The starting design is a 92-residue minibinder that lays its third and fourth helices against a largely helical site on a metal-sensitive transcriptional regulator from the TACK group. The structures and effects described here are computed from models of the interface, not measured.

Target sequence: MTHHKLPEVEKRLAMIEGHIKGIRKMIADGKKYPEIVHQITAVRASLDGAMGLIIEDLVEGVSQAPHGKRKQATAELKDSLSTIL

Starting design: MSLKDVDVSKINKDNVHEVVKALIYDVDGVSEEAADYQASRYIEDVKEGDAEAIVDVLRLAFDYGAKRGDIKLIAYLQQRFIELFEKLEEEQ

Predicted complex (target, then binder):
Amino acid sequence: MTHHKLPEVEKRLAMIEGHIKGIRKMIADGKKYPEIVHQITAVRASLDGAMGLIIEDLVEGVSQAPHGKRKQATAELKDSLSTIL
Amino acid sequence: MSLKDVDVSKINKDNVHEVVKALIYDVDGVSEEAADYQASRYIEDVKEGDAEAIVDVLRLAFDYGAKRGDIKLIAYLQQRFIELFEKLEEEQ
Repeated sequence: MTHHKLPEVEKRLAMIEGHIKGIRKMIADGKKYPEIVHQITAVRASLDGAMGLIIEDLVEGVSQAPHGKRKQATAELKDSLSTIL
Repeated sequence: MSLKDVDVSKINKDNVHEVVKALIYDVDGVSEEAADYQASRYIEDVKEGDAEAIVDVLRLAFDYGAKRGDIKLIAYLQQRFIELFEKLEEEQ
């Protein structure tokens, strides 16, 4: 239930891995720092997108929590939000 | 009115209606009157312990920040709402 987005998170991490390999190749090819900064910024945004999917699952977990489990689901969400901040 | 025009440095009993109204206005694109009514309904339902109302407000915060690519804004708004809503439930 709280892991419905996990396959999509894995796909995004795989794409990010490939993007990072591309940045390493740009460095090896002598690309200029502004070009590298643009790509690193894009990777950072992609990581935030993957993290957003996890937050969506955590919020859904609060919505779907069985009777008496809402506080536990909320605590998991709060822990993740505190880590991000 | 838009959330950009609302001071969100603190989210408390005094401004939560204005913050939620602005989120509804920005996220759902409804009239200011509709956003005002909906915000009042969410806040009343939260005070009564309605978990669905709490989750709906958290989803508004998510949708607002995600559209802007701002994960820290999502986390900030959701954390402030959770903390406030826990206090409101305790006061009943």

Binder Phe62, Ile71, Ala75 and Ile82 cover a nonpolar strip that includes target Ile55, Leu77, Leu81 and Ile84. Binder Arg59, Glu86 and Glu89 form salt bridges with target Glu60, Lys78 and Arg70, respectively. Each step is compared with the parent, the best design up to that point.

## Step 1

Ala51Glu + Lys72Asp + Tyr76Leu + Gln78His decreases predicted affinity sharply, and the variant cannot be placed reliably. In the parent, Ala51 touches target Arg70, Gln78 meets target Leu81, and the other two residues only graze the target. No single change can be blamed.

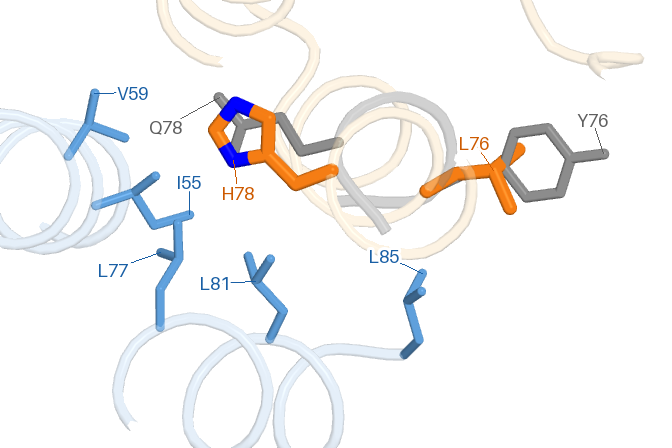
Gln78His and Tyr76Leu near target Leu81 and Leu85, with old side chains gray, new ones orange and target residues blue. Each close-up shows one of several predicted models, with close polar atoms joined by dashes; a bond that most other predictions lack is treated as absent in the text.

## Step 2

With Arg59Glu + Ile71Arg + Lys72Arg + Gln79Met, predicted affinity falls steeply and the binding mode becomes uncertain. Glu59 would face target Glu60 with a like charge, while Arg71 would bring a charge against target Met51, Ile55 and Ile84. Either could be costly.

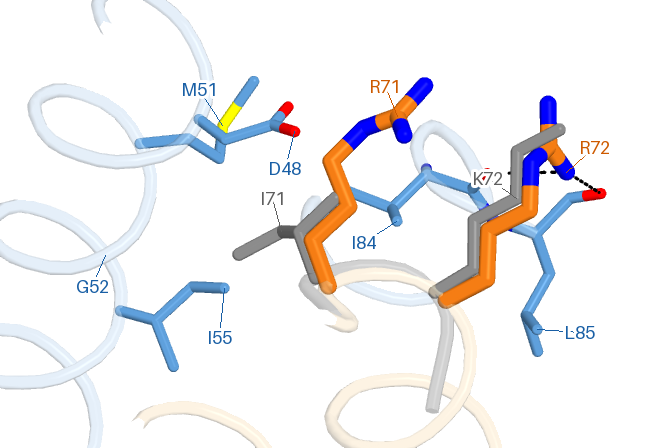
Ile71Arg and Lys72Arg beside target Met51, Ile55 and Ile84.

## Step 3

The predicted effect of Glu86Trp is negative. Tryptophan rests against target Lys71, but the salt bridge to target Lys78 is gone. An acid appears to suit this lysine-rich patch better than a large ring.

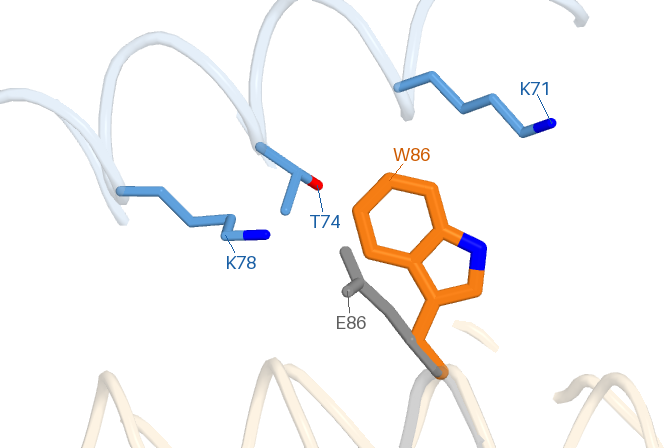
Glu86Trp with target Lys71, Thr74 and Lys78.

## Step 4

Val55Leu + Arg59Lys + Ile82Phe + Glu86Gln produces a large fall in predicted affinity, leaving no dependable model of the complex. Crowding is possible, since larger residues replace Val55, against target Val62 and Ser63, and Ile82, against target Thr74, Leu77 and Lys78. Gln86 also lacks the charge that paired with target Lys78.

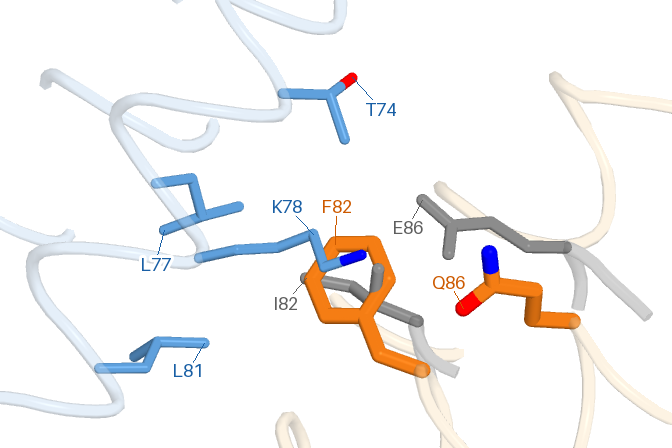
Ile82Phe and Glu86Gln near target Thr74, Leu77 and Lys78.

## Step 5

Predicted affinity decreases with Arg59Leu + Phe62Tyr + Glu86Val + Glu89Asp. Binder Leu59 and Leu58 now touch target Val59, but Tyr62 loses target Ile55, and the salt bridges to target Glu60, Lys78 and Arg70 disappear. The new nonpolar contacts apparently fail to compensate.

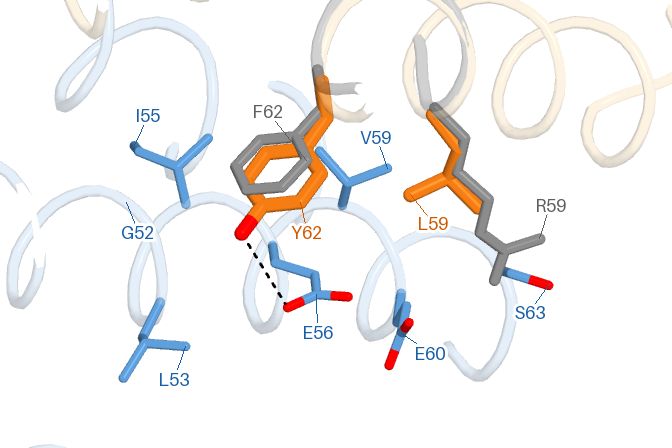
Phe62Tyr and Arg59Leu near target Ile55, Glu56, Val59 and Glu60.

## Step 6

Tyr76Pro + Gln79Leu has a strongly negative predicted effect, and the binder's placement is unresolved. Leucine cannot make Gln79's hydrogen bond to target Ser82. Tyr76 only brushes target Leu85, but proline, lacking a backbone amide hydrogen, may disrupt the fourth helix.

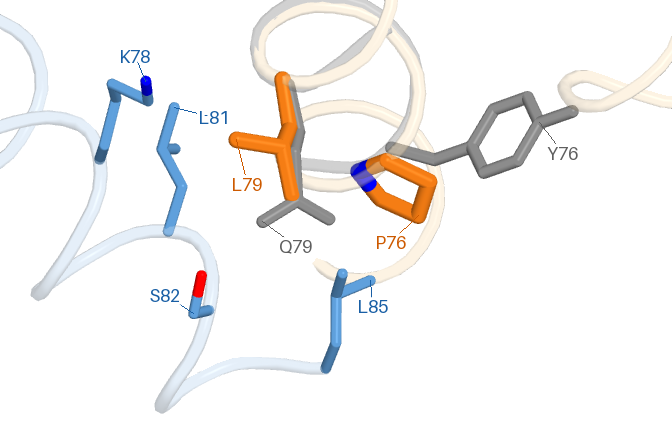
Gln79Leu and Tyr76Pro near target Ser82 and Leu85.

## Step 7

Ala75Val alone makes predicted affinity fall sharply, with no reliable arrangement of the two chains. Ala75 nestles among target Leu81, Ile84 and Leu85. The fit there is probably too close for valine's extra methyl groups.

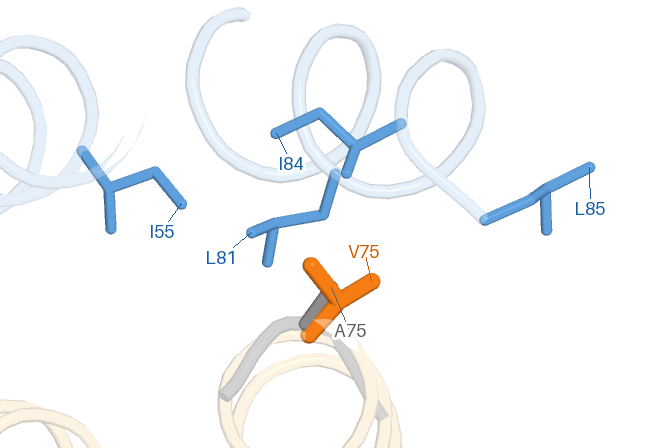
Ala75Val among target Leu81, Ile84 and Leu85.

## Step 8

For Leu58Phe + Gln78Ser, predicted affinity decreases greatly and the geometry of the complex is uncertain. Leu58 lies just within reach of target Val59 and Leu77, where a ring may not fit. Serine may be too short to replace Gln78 against target Leu81.

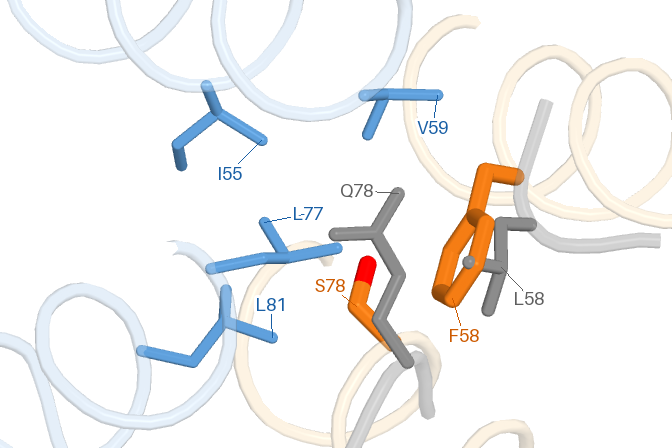
Gln78Ser and Leu58Phe near target Val59, Leu77 and Leu81.

## Step 9

With Asp50Ser + Ala51Asn, predicted affinity increases, and this variant becomes the parent. Position 50, in a loop, has no lasting target contact before or after, and Asn51 touches target Arg70 as alanine did. These contacts do not explain the gain.

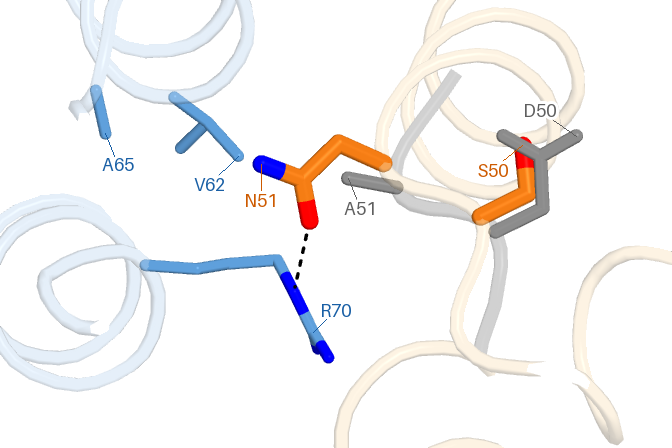
Ala51Asn and Asp50Ser near target Val62, Ala65 and Arg70.

## Step 10

Asn51Asp decreases predicted affinity. Aspartate gains a salt bridge to target Arg70, while binder Ile74 loses touch with target Ile55. The cost of stripping water from a charged group may outweigh the new ion pair.

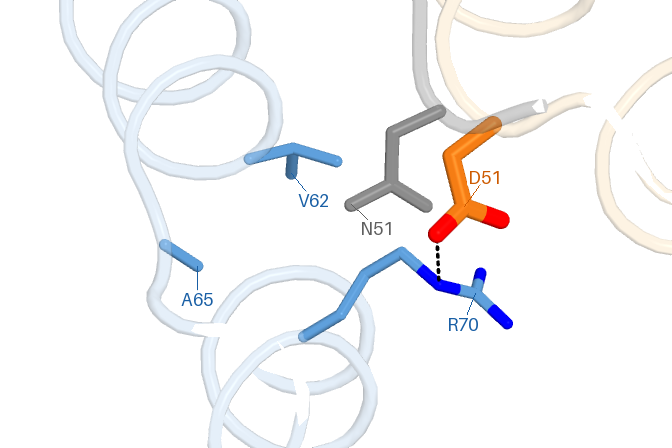
Asn51Asp beside target Arg70.

## Step 11

Predicted affinity rises with Val55Ala, which is carried forward. Alanine keeps target Ser63 and gives up target Val62. Binder Asn51 now reaches target Ser63 and hydrogen-bonds to the backbone of target Ala65, and binder Leu58 meets target Val59. The smaller side chain seems to let the third helix settle better, although binder Ile71 and Ile74 lose target Met51 and Ile55, respectively.

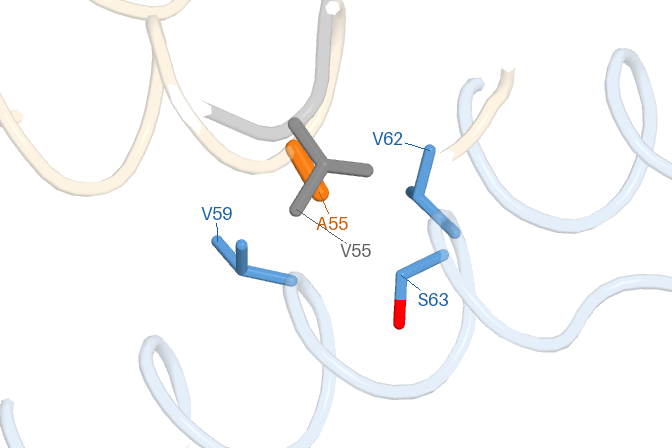
Val55Ala with target Val59, Val62 and Ser63.

## Step 12

The predicted effect of Asn51Tyr + Leu58Val + Ile71Asn + Glu89Asp is large and negative, and no trustworthy complex emerges. Tyrosine would crowd the place where Asn51 hydrogen-bonds to target Ala65 and Arg70. Asn71 would put a polar group against target Ile55 and Ile84, and the other changes shorten contacting side chains.

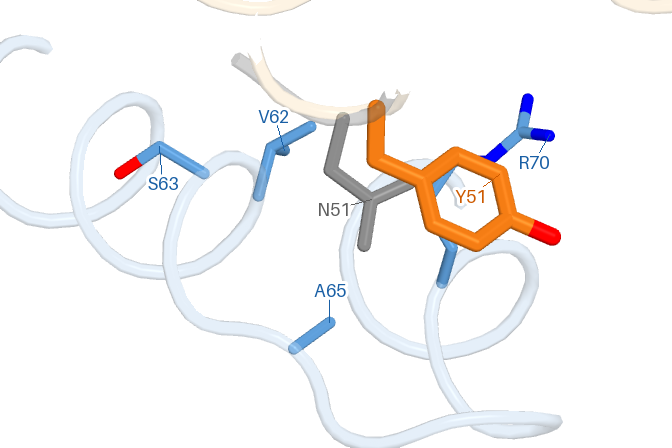
Asn51Tyr, laid onto the parent's pose, near target Ser63, Ala65 and Arg70.

## Step 13

Asn51Gln + Arg59Leu + Ala75Leu + Ile82Glu decreases predicted affinity steeply, leaving the binding mode in doubt. Leu75 is larger still than the valine of step 7, Glu82 brings a charge beside target Leu77, and Leu59 cannot pair with target Glu60. Their separate effects are unknown.

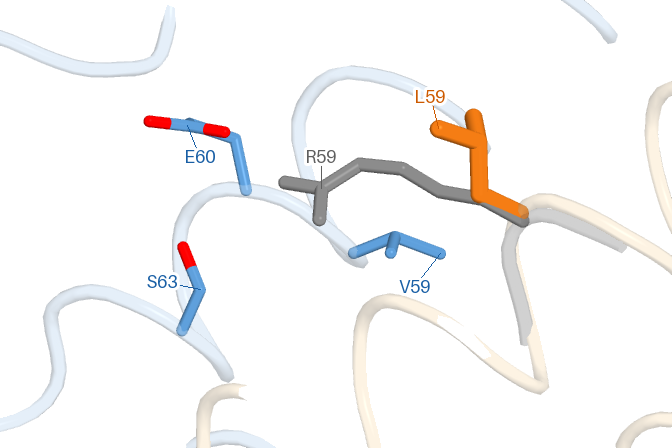
Arg59Leu, laid onto the parent's pose, near target Val59 and Glu60.

## Step 14

Predicted affinity falls a long way with Arg59Ser + Ile71Lys + Glu89Arg + Glu90Met, and the binder finds no well-defined position. Serine forfeits the salt bridge to target Glu60, and Arg89 would repel target Arg70. Lys71 again puts a charge on the nonpolar strip.

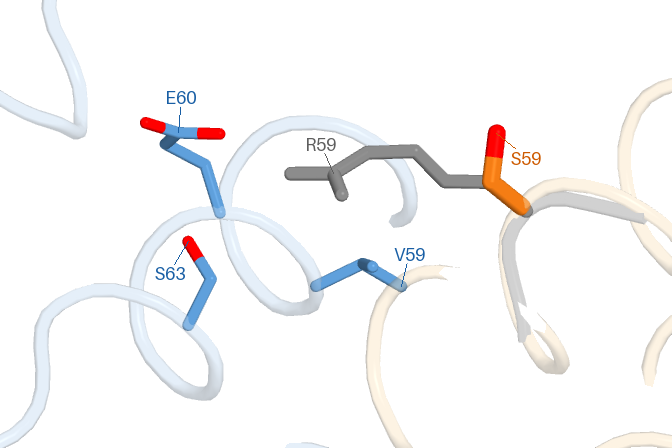
Arg59Ser, laid onto the parent's pose, near target Glu60 and Ser63.

## Step 15

Asn12Asp leaves predicted affinity essentially unchanged and is not kept. Neither residue makes a persistent target contact from this loop, consistent with a position outside the interface.

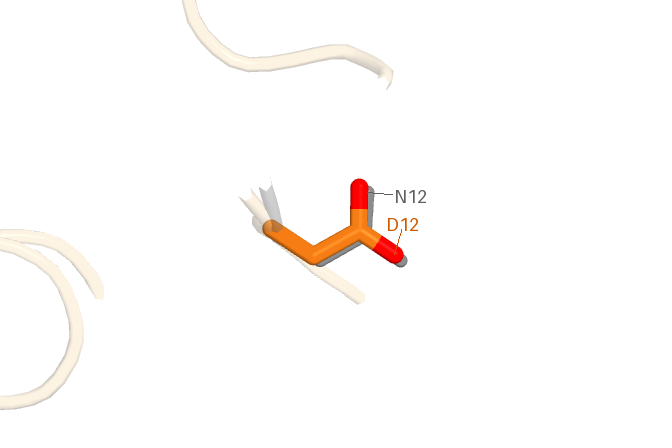
Asn12Asp, with no target residue close enough to draw.

## Step 16

Under Arg59Lys + Ile71Phe, predicted affinity falls. Lysine keeps the charge but misses target Glu60, suggesting that arginine's reach matters. Phe71 gains target Met51 and Gly52 but loses target Ile84. Further along that helix, Gln78 leaves target Leu81 and Gln79 loses its hydrogen bond to target Ser82, perhaps because the ring shifts the helix.

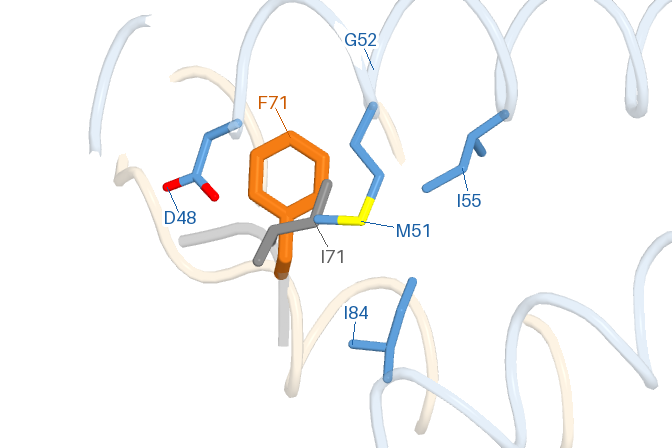
Ile71Phe among target Met51, Gly52, Ile55 and Ile84.

## Step 17

Ile54Leu + Phe62Gly + Gln78Met + Gln79Leu increases predicted affinity and gives the next parent. Met78 spans target Ile55, Val59 and Leu81, where glutamine reached only Leu81. Leu79 trades the hydrogen bond to target Ser82 for contact with target Lys78 and Leu81. Leu54 adds target Val62 to its contact with target Arg70, while Gly62 gives up phenylalanine's contacts.

The binder's backbone also gains hydrogen bonds, from Val46 and Ser50 to target Arg70 and from Glu48 to target His67, as binder Asn51 changes partners. Better nonpolar coverage and a reseated loop plausibly both contribute, but no change is isolated.

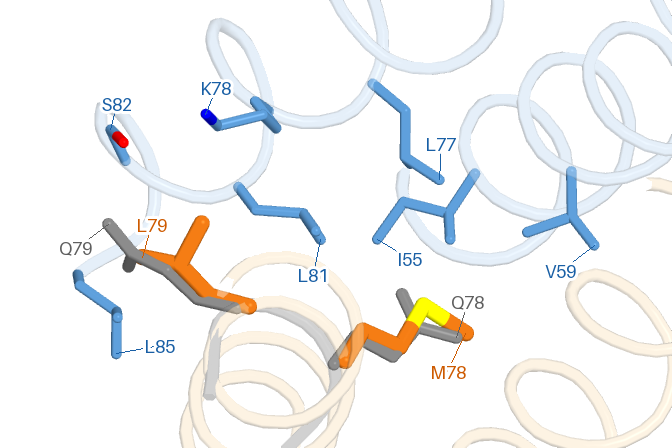
Gln78Met and Gln79Leu near target Ile55, Val59, Lys78 and Leu81.

## Step 18

The predicted effect of Asn51Ile is strongly negative. Isoleucine touches target Val62 and Arg70 but cannot make asparagine's hydrogen bonds to target Arg70 and the backbone of target Pro66. The backbone hydrogen bonds from binder Val46 and Glu48 also vanish, suggesting that the branched side chain disturbs the neighbouring segment.

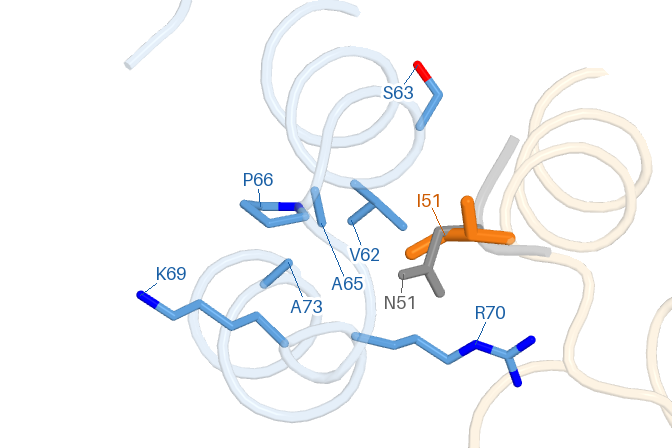
Asn51Ile near target Val62, Pro66 and Arg70.

## Step 19

With Asn51Ala + Glu90Gln, predicted affinity stays about level, and the parent is retained. Alanine touches target Arg70 without asparagine's hydrogen bonds, and Gln90 merely grazes target Lys71, where glutamate formed a salt bridge. Binder Glu48 loses its bond to target His67, but Val46 keeps its bond to target Arg70. Isoleucine's bulk therefore seems a likelier cause of the previous loss than the absence of asparagine.

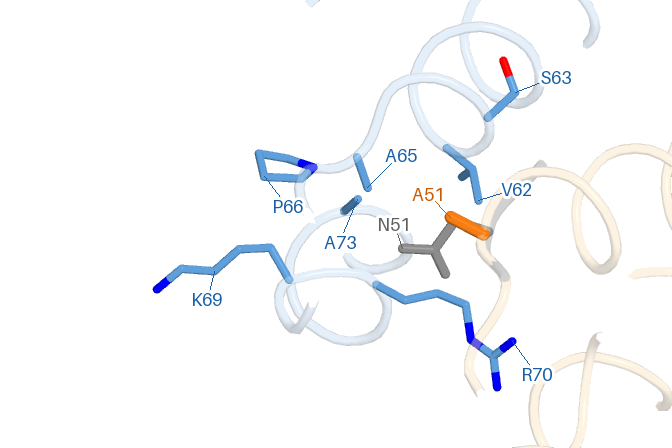
Asn51Ala near target Val62, Pro66 and Arg70.

## Final design and what the predictions favor

The best design comes from step 17 and carries Asp50Ser + Ala51Asn + Ile54Leu + Val55Ala + Phe62Gly + Gln78Met + Gln79Leu. Its predicted affinity is far higher than that of the start, and its interface is modelled with confidence.

Final design: MSLKDVDVSKINKDNVHEVVKALIYDVDGVSEEAADYQASRYIEDVKEGSNEALADVLRLAGDYGAKRGDIKLIAYLMLRFIELFEKLEEEQ

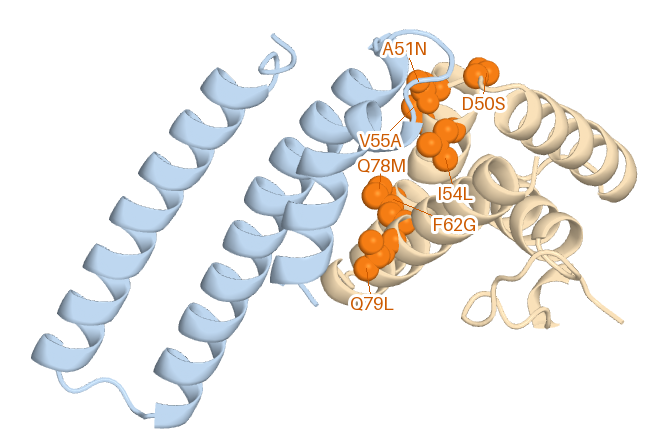
The whole final complex, with the target pale blue, the binder pale orange and side chains that differ from the start as orange spheres.

The predictions favor nonpolar coverage of target Ile55, Val59, Leu77, Leu81 and Ile84, supplied by binder Leu58, Ile71, Met78, Leu79 and Ile82, though these were varied only in combinations. Close approaches call for small residues: alanine does better than valine at both binder positions 55 and 75. Position 51 suits a compact, uncharged residue, asparagine or alanine, beside the binder backbone that hydrogen-bonds to target Arg70.

Around this core, the models favor binder Arg59 opposite target Glu60 and binder Glu86 opposite target Lys78, whereas the charge on binder Glu90 appears dispensable. They argue against extra bulk at binder positions 51, 55 and 75, aspartate at 51 and tryptophan at 86. On evidence from combined changes only, polar or charged residues at 71 and proline in the fourth helix are also best avoided.